Substitutions in a nanobody against phosphoribosylanthranilate isomerase

The target was N-(5'-phosphoribosyl)anthranilate isomerase from Anseongella ginsenosidimutans, an enzyme of tryptophan biosynthesis. The modelled site spanned loops and neighboring strands and helices, mostly in the C-terminal half of the chain.

Target sequence: MRGAENIREAAILRPDYMGFIYYRKSPRYVGDNFKPVWGPEMEGVRKTAVFVNEPLESVQEIVNCLQFEAVQLHGEESPAYCGELKQAGMEVLKAFGIAPGFDFRQLEAYEQVADFFLFDAKTSAYGGSGKSFAWEQLMEYTGSKPFFLSGGLDTDNVKLAVDAAAELPLYALDLNSRFESAPGVKNIQKLTEAIRLIKQP

Starting nanobody sequence: QVQLVESGGGLVQSGDSLRLSCTASGRSFSIYDMGWYRQAPGKRRELVADIKPGGRTFYADSVKGRFTISRDNTKDTVYLQMNSLKPEDTAVYYCNARRPVVNEDYWGKGTQVTVSS

Predicted structure:
Amino acid sequence: MRGAENIREAAILRPDYMGFIYYRKSPRYVGDNFKPVWGPEMEGVRKTAVFVNEPLESVQEIVNCLQFEAVQLHGEESPAYCGELKQAGMEVLKAFGIAPGFDFRQLEAYEQVADFFLFDAKTSAYGGSGKSFAWEQLMEYTGSKPFFLSGGLDTDNVKLAVDAAAELPLYALDLNSRFESAPGVKNIQKLTEAIRLIKQP
Amino acid sequence: QVQLVESGGGLVQSGDSLRLSCTASGRSFSIYDMGWYRQAPGKRRELVADIKPGGRTFYADSVKGRFTISRDNTKDTVYLQMNSLKPEDTAVYYCNARRPVVNEDYWGKGTQVTVSS
């Protein structure tokens, strides 16, 4: 998310979390001069800064300066790195790329330092531009930590994904690339339809 | 299915404290956002406090500093400690469990809290 009007339009949909990407190689990067003014429409929306292997000191500066409430760590950030941010009061989402043969035992080291996991369908790019569905691998997750599901979600599969994961601790969906009209510009109509489909009984 | 049962309400005097409890049955509530809402006669239901699965809390301005929300996932119970109660805190207090990704939004039947001046 980066345009002020697009931020306001997306906030009207009342998403639980809204992500802002601070990875310069991402087509969804917010930009070096991103300085939002948080309006009343953002009340109740958890502002989330998304990083990929950013130095910890830099992350701390960005989140404090712009008053982000959560961080999404999409790289190889260590458990100690995550722990520092959690102790600083941040809500920590640690992301893992899901691919065939993913070893869910590696999550054990993050159990005490992440508030949520984010499981992203395996892709060639960071930032959730996934083109694959690794949902069958997710059925092997036996932990209790709530997670976000990302990667490959679109209006034609989002309800199926939610229904398939109903018995898992699925907390939320990360609706990204397939819900944009351009990188970093949310397609409000498509987001609205996805929300409607998810809320059907 | 999640069923929520509130307890701990009652009649107290201004300045007193009460502790509300809400116990969930059905699935483990560790994955839910848990919240306390209240509705005074003739008013809309309003959020009092909210607590996320990871323990992060939110409070309405009118109760900040006086009320504390907490959760015990091993007992599937959420608590609201209400200190320095005022007559304007009089309301029916409702427990809520919500998971954003699915259409799961469960409410208890409520417990009456009455604060006399």
């Amino acid at each position: 998310m980066r345009g002020a009007e697009n931020i306001r339009e997306a906030a009207i949909l009342r998403p639980d979390y809204m992500g802002f990407i601070y990875y310069r190689k991402s087509p969804r990067y917010v930009g070096d001069n991103f300085k939002p003014v948080w309006g009343p429409e953002m009340e109740g929306v958890r502002k989330t800064a998304v990083f990929v292997n950013e130095p910890l000191e830099s992350v701390q500066e960005i989140v404090n300066c712009l008053q982000f409430e959560a961080v999404q760590l999409h790289g190889e950030e260590s458990p100690a790195y995550c722990g520092e941010l959690k102790q600083a009061g941040m809500e920590v989402l640690k992301a893992f790329g899901i691919a065939p043969g993913f070893d869910f035992r590696q999550l054990e080291a993050y159990e005490q330092v992440a508030d949520f996991f984010l499981f992203d369908a395996k892709t060639s790019a960071y930032g959730g531009s996934g083109k694959s569905f690794a949902w069958e691998q997710l059925m092997e997750y036996t932990g209790s930590k709530p997670f976000f599901l990302s990667g490959g979600l679109d209006t034609d599969n989002v309800k199926l994904a939610v229904d398939a994961a109903a018995e898992l601790p699925l907390y939320a969906l990360d609706l990204n690339s397939r819900f944009e009209s351009a990188p970093g510009v949310k397609n409000i109509q498509k987001l609205t339809e996805a929300i409607r489909l998810i809320k059907q009984p | 299915q999640v069923q929520l049962v509130e307890s701990g309400g009652g009649l107290v005097q201004s300045g007193d404290s009460l502790r509300l409890s809400c116990t969930a049955s059905g699935r483990s509530f560790s994955i839910y956002d848990m919240g306390w809402y209240r509705q005074a006669p003739g008013k809309r239901r309003e959020l009092v406090a909210d607590i996320k699965p990871g323990g992060r809390t939110f409070y309405a301005d009118s109760v900040k500093g006086r009320f504390t929300i907490s959760r015990d996932n091993t007992k599937d119970t959420v608590y609201l400690q209400m200190n320095s109660l005022k007559p304007e805190d009089t309301a029916v207090y409702y427990c809520n469990a919500r998971r954003p990704v699915v259409n799961e939004d469960y409410w208890g039947k409520g417990t009456q809290v009455t604060v006399s001046s």

The effect of each substitution was inferred from a computer model of the complex, so structures and outcomes alike were predicted, not measured. Residues are numbered sequentially along each chain, without an antibody scheme, and belong to the nanobody unless assigned to the target. Each variant was compared with the parent sequence, the best design up to that point.

The first variant was K52M/N103Y. K52 in CDR2 only grazed target Y17, R46, E91 and Y171, while N103 in CDR3 lay against target K199 and hydrogen-bonded to its backbone. The variant was predicted to bind about as well as the parent sequence and was not kept. M52 rested on target R46 and F116, Y103 met target I195 and K199, and D33 gained a salt bridge to target R46. Lost hydrogen bonds, from N103 and from R99 to target L168, may have offset these gains.

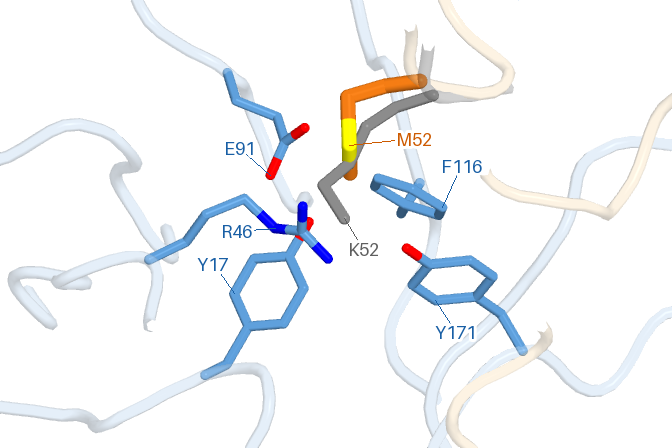
K52M beside target R46 and F116, with the old side chain in gray, the new one in orange and target residues in blue. These views use one predicted model apiece and draw its polar contacts as dashes; some don't hold up in repeat predictions, and the text doesn't count them.

I31V shortened a CDR1 side chain that sat against target P146 and P169. The predicted effect was a tighter hold on the target, and I31V entered the parent sequence. Valine kept both prolines and added target Y171, while S30 and R99 gained hydrogen bonds to the target backbone at S144 and A166, respectively. The smaller side chain may have let the loops settle closer.

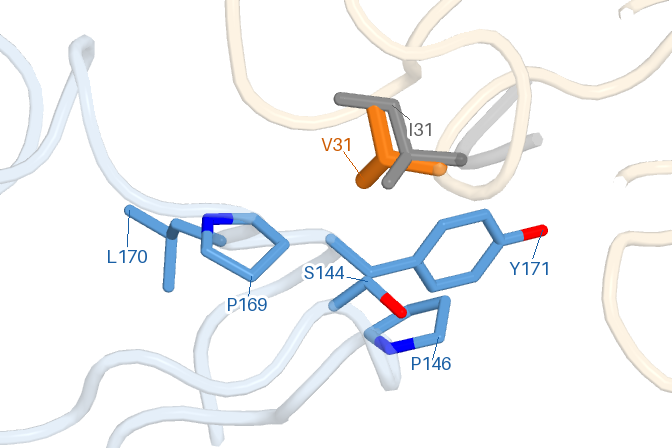
I31V among target P146, P169 and Y171.

S30V replaced the neighboring serine, which now hydrogen-bonded to the backbone of target S144. There was reason to expect neither stronger nor weaker binding, and serine stayed. Valine gave up that bond and leaned on target P146, apparently an even trade.

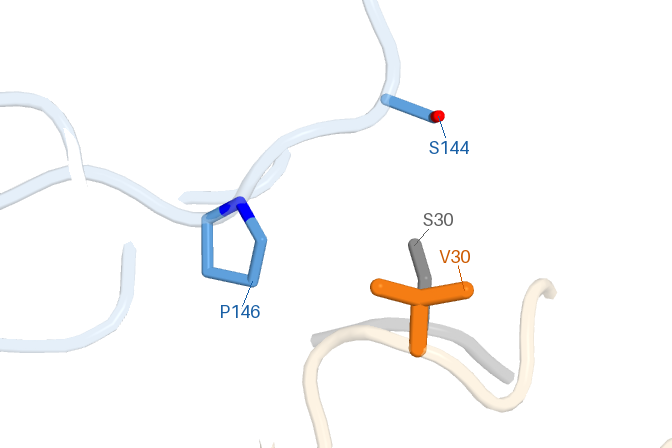
S30V beside target S144 and P146.

D33M/R56K altered two charged residues. D33 in CDR1 lay against target Y171 and hydrogen-bonded to it, while R56 in CDR2 formed a salt bridge with target E69 and touched the like-charged target R46. Predicted affinity sank below that of the parent sequence. Neither new side chain could be placed reliably, so the contacts offered no explanation.

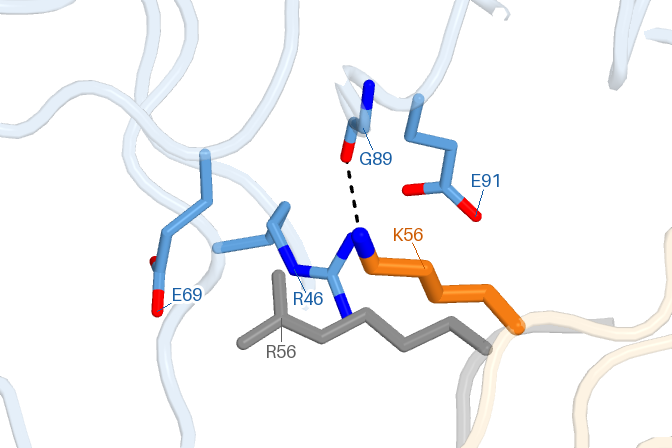
R56K near target R46, E69 and E91.

D33Y/G54Y put tyrosines in place of D33, the partner of target Y171, and G54 in CDR2, which skimmed target K86 and D115. This variant was predicted to bind far less avidly than the parent sequence. Its binding geometry was uncertain, though loss of the aspartate, crowding by the rings, or both could have been responsible.

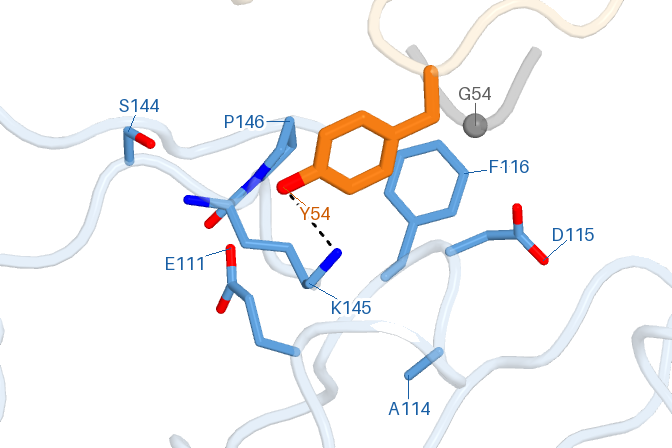
G54Y near target D115, F116 and P146.

D33L changed only the aspartate that bonded to target Y171. The modelled hold on the target became looser. Leucine had no dependable placement, but it is close to aspartate in size and its side chain cannot accept a hydrogen bond, which suggested that the polar group mattered here.

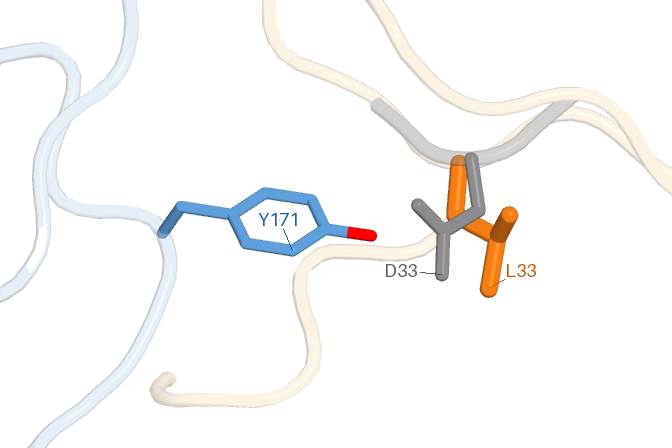
D33L beside target Y171.

R56M/V101Q removed the arginine next to target R46 and E69 and changed a CDR3 valine. V101 nestled among target V162, L170, Y171, A172 and L173 and shared a backbone hydrogen bond with that tyrosine. There was reason to expect much weaker binding. No trustworthy arrangement emerged. A polar amide would plausibly suit this nonpolar patch poorly, but its effect could not be separated from that of R56M.

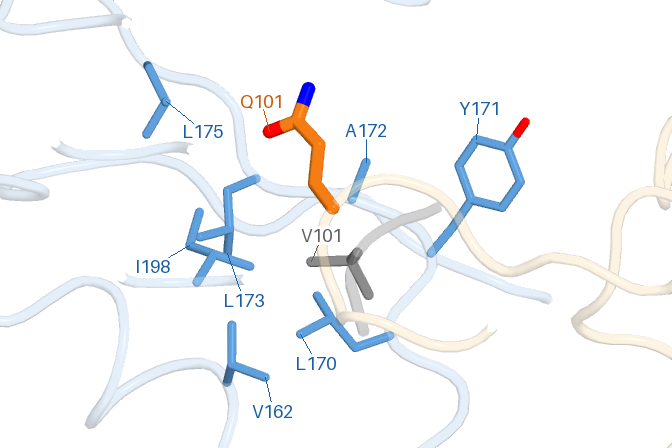
V101Q among target V162, L170, Y171 and L173.

D33R/G54R placed arginines at the aspartate contacting target Y171 and the glycine bordering target K86 and D115. Computed affinity fell far below that of the parent sequence. The new contacts could not be established. Charge reversal at position 33 and bulk at position 54 were both possible causes.

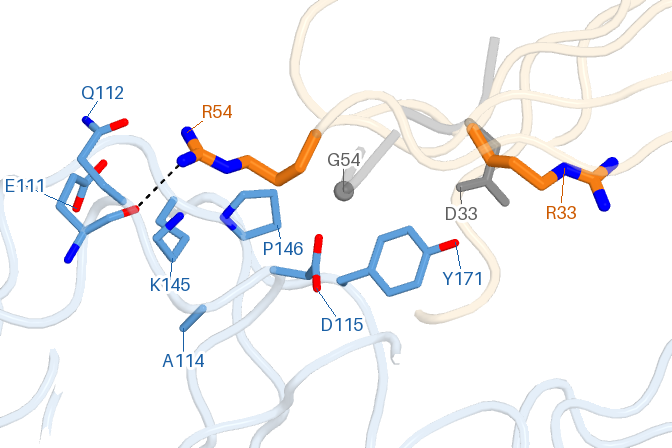
D33R/G54R near target D115, K145, P146 and Y171.

P53W exchanged a CDR2 proline that rested on target F116, P146 and Y171. The variant was expected to bind less avidly than the parent sequence. The position of tryptophan remained unclear, but the compact proline may have fitted this surface, or shaped the loop, better than a large ring system could.

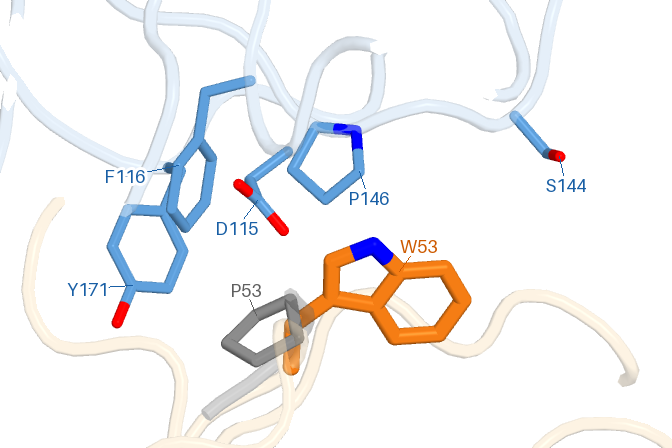
P53W near target F116, P146 and Y171.

P100E changed a CDR3 proline that touched target D16 and Y171 and made a backbone hydrogen bond with target K199. The predicted hold became much tighter, and P100E joined I31V in the parent sequence. Glutamate kept that bond and added a salt bridge to the same lysine. The charge pair probably outweighed the loss of the proline's packing and of the backbone bond between V101 and target Y171.

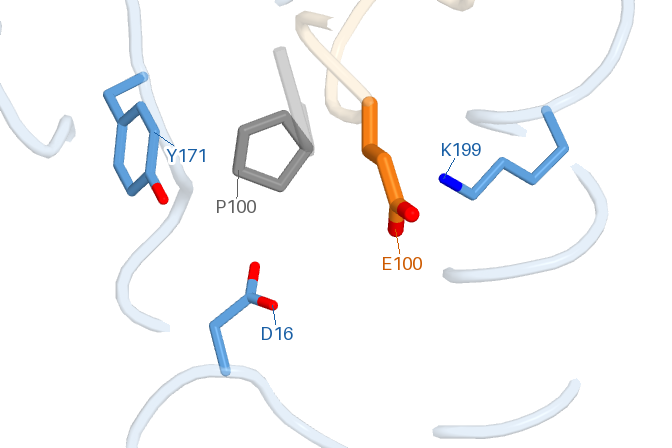
P100E with target D16, Y171 and K199.

S30K/P53I replaced the serine bonded to target S144 and the proline now lying on target F116 and Y171. There was reason to expect binding to weaken greatly. I53 met target F116, P146 and Y171, but K30 only brushed target S144 and P146. V31 lost target P146 and Y171, and E100 lost its backbone bond with target K199, suggesting that the pair disturbed the seating of the nanobody.

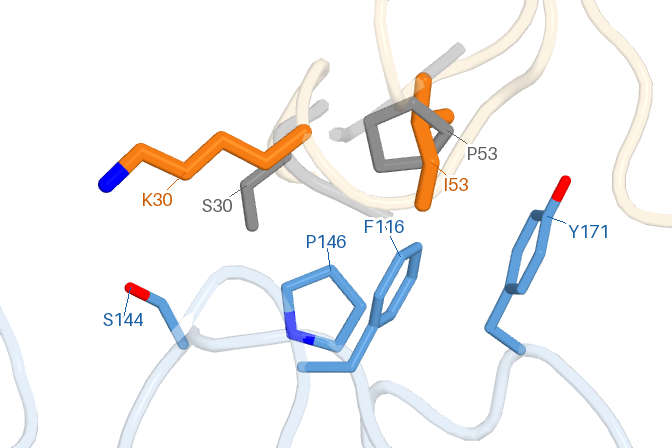
S30K/P53I near target F116, S144, P146 and Y171.

S30V was tried again, now alongside E100, with serine still bonded to the backbone of target S144. Predicted affinity stayed about level with the parent sequence, which was retained. Both V30 and P53 picked up target P146, so nonpolar contact again seemed to compensate for the hydrogen bond.

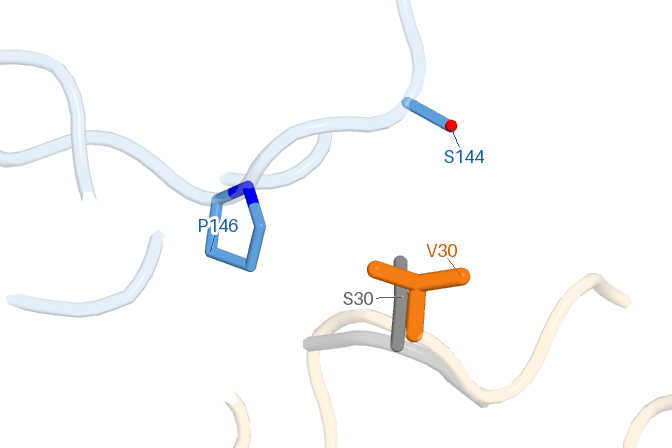
S30V next to target S144 and P146.

R99L replaced a CDR3 arginine that hydrogen-bonded to the backbone of target A166, L168 and L170. The variant was predicted to bind far less avidly than the parent sequence. Leucine scarcely reached target L170, and E100 lost both its salt bridge and its hydrogen bond with target K199. Arginine can donate to several carbonyls at once, and this probably anchored CDR3.

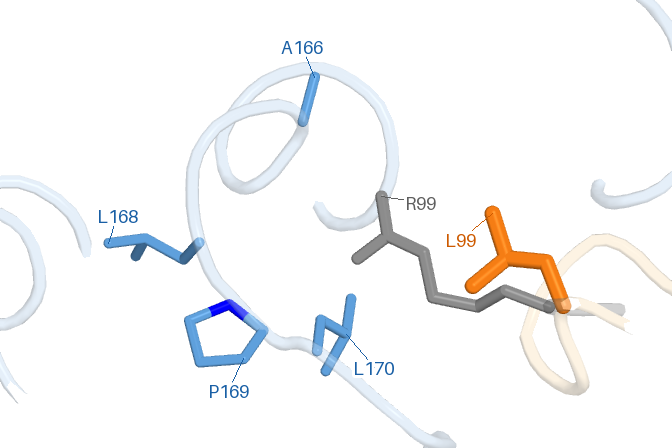
R99L beside target A166, L168, P169 and L170.

G54A/V101I added one carbon at each of two positions. G54 lightly touched target E91, D115 and F116, while V101 sat against target V162, L170, Y171 and A172. The modelled hold became tighter, and both substitutions were carried forward. A54 made fuller contact with its three neighbors, and I101 kept the valine's partners while reaching target L173 and I198. Better filling of small gaps was the likely reason, although neither substitution was tested alone.

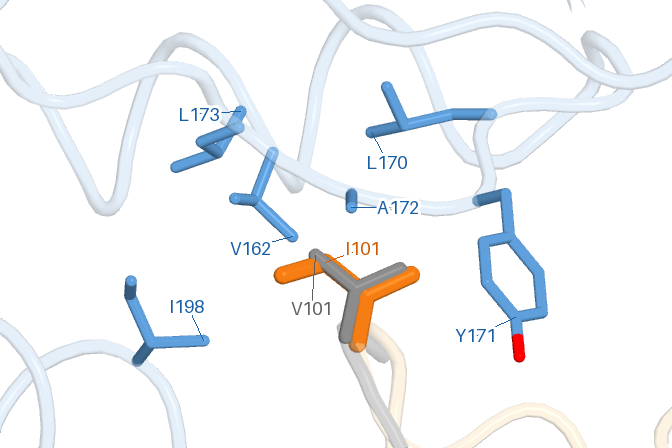
V101I among target V162, L170, L173 and I198.

N103S shortened the CDR3 residue that hydrogen-bonded to the backbone of target K199. Binding was expected to be neither stronger nor weaker, and asparagine remained. Serine made only glancing contact with that lysine, and R27 in CDR1 lost its bond to the backbone of target A166, so these bonds appeared to contribute little.

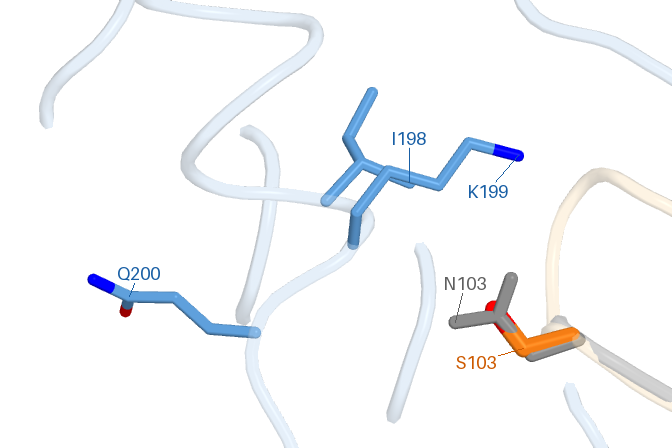
N103S near target I198, K199 and Q200.

The best design overall carried I31V/G54A/P100E/V101I. It was predicted to bind far better than the starting nanobody, with moderate confidence in the modelled interface.

Final nanobody sequence: QVQLVESGGGLVQSGDSLRLSCTASGRSFSVYDMGWYRQAPGKRRELVADIKPAGRTFYADSVKGRFTISRDNTKDTVYLQMNSLKPEDTAVYYCNARREIVNEDYWGKGTQVTVSS

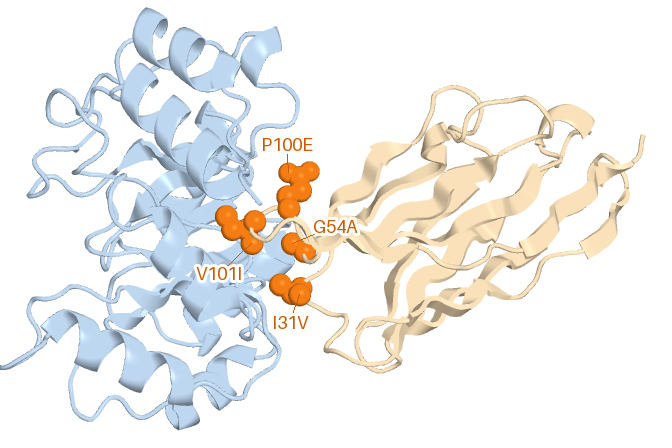
The whole final complex, with the target in pale blue, the nanobody in pale orange and the side chains that differ from the start as orange spheres.

Against this target, the predictions favored a CDR3 with arginine at 99 to bond with the backbone of target A166, L168 and L170, glutamate at 100 to pair with target K199, and a branched nonpolar residue at 101 for the patch around target V162, L173 and I198. In the other loops they favored compact side chains: valine at 31, a hydrogen-bonding aspartate at 33 and proline at 53, all around target Y171, plus alanine at 54 when paired with I101. Nanobody positions 30 and 103 tolerated valine and serine, respectively, without gain.

The predictions argued against leucine in place of D33 or R99 and tryptophan in place of P53. Large residues at 54, glutamine at 101 and S30K/P53I also looked best avoided, though that evidence came only from paired substitutions.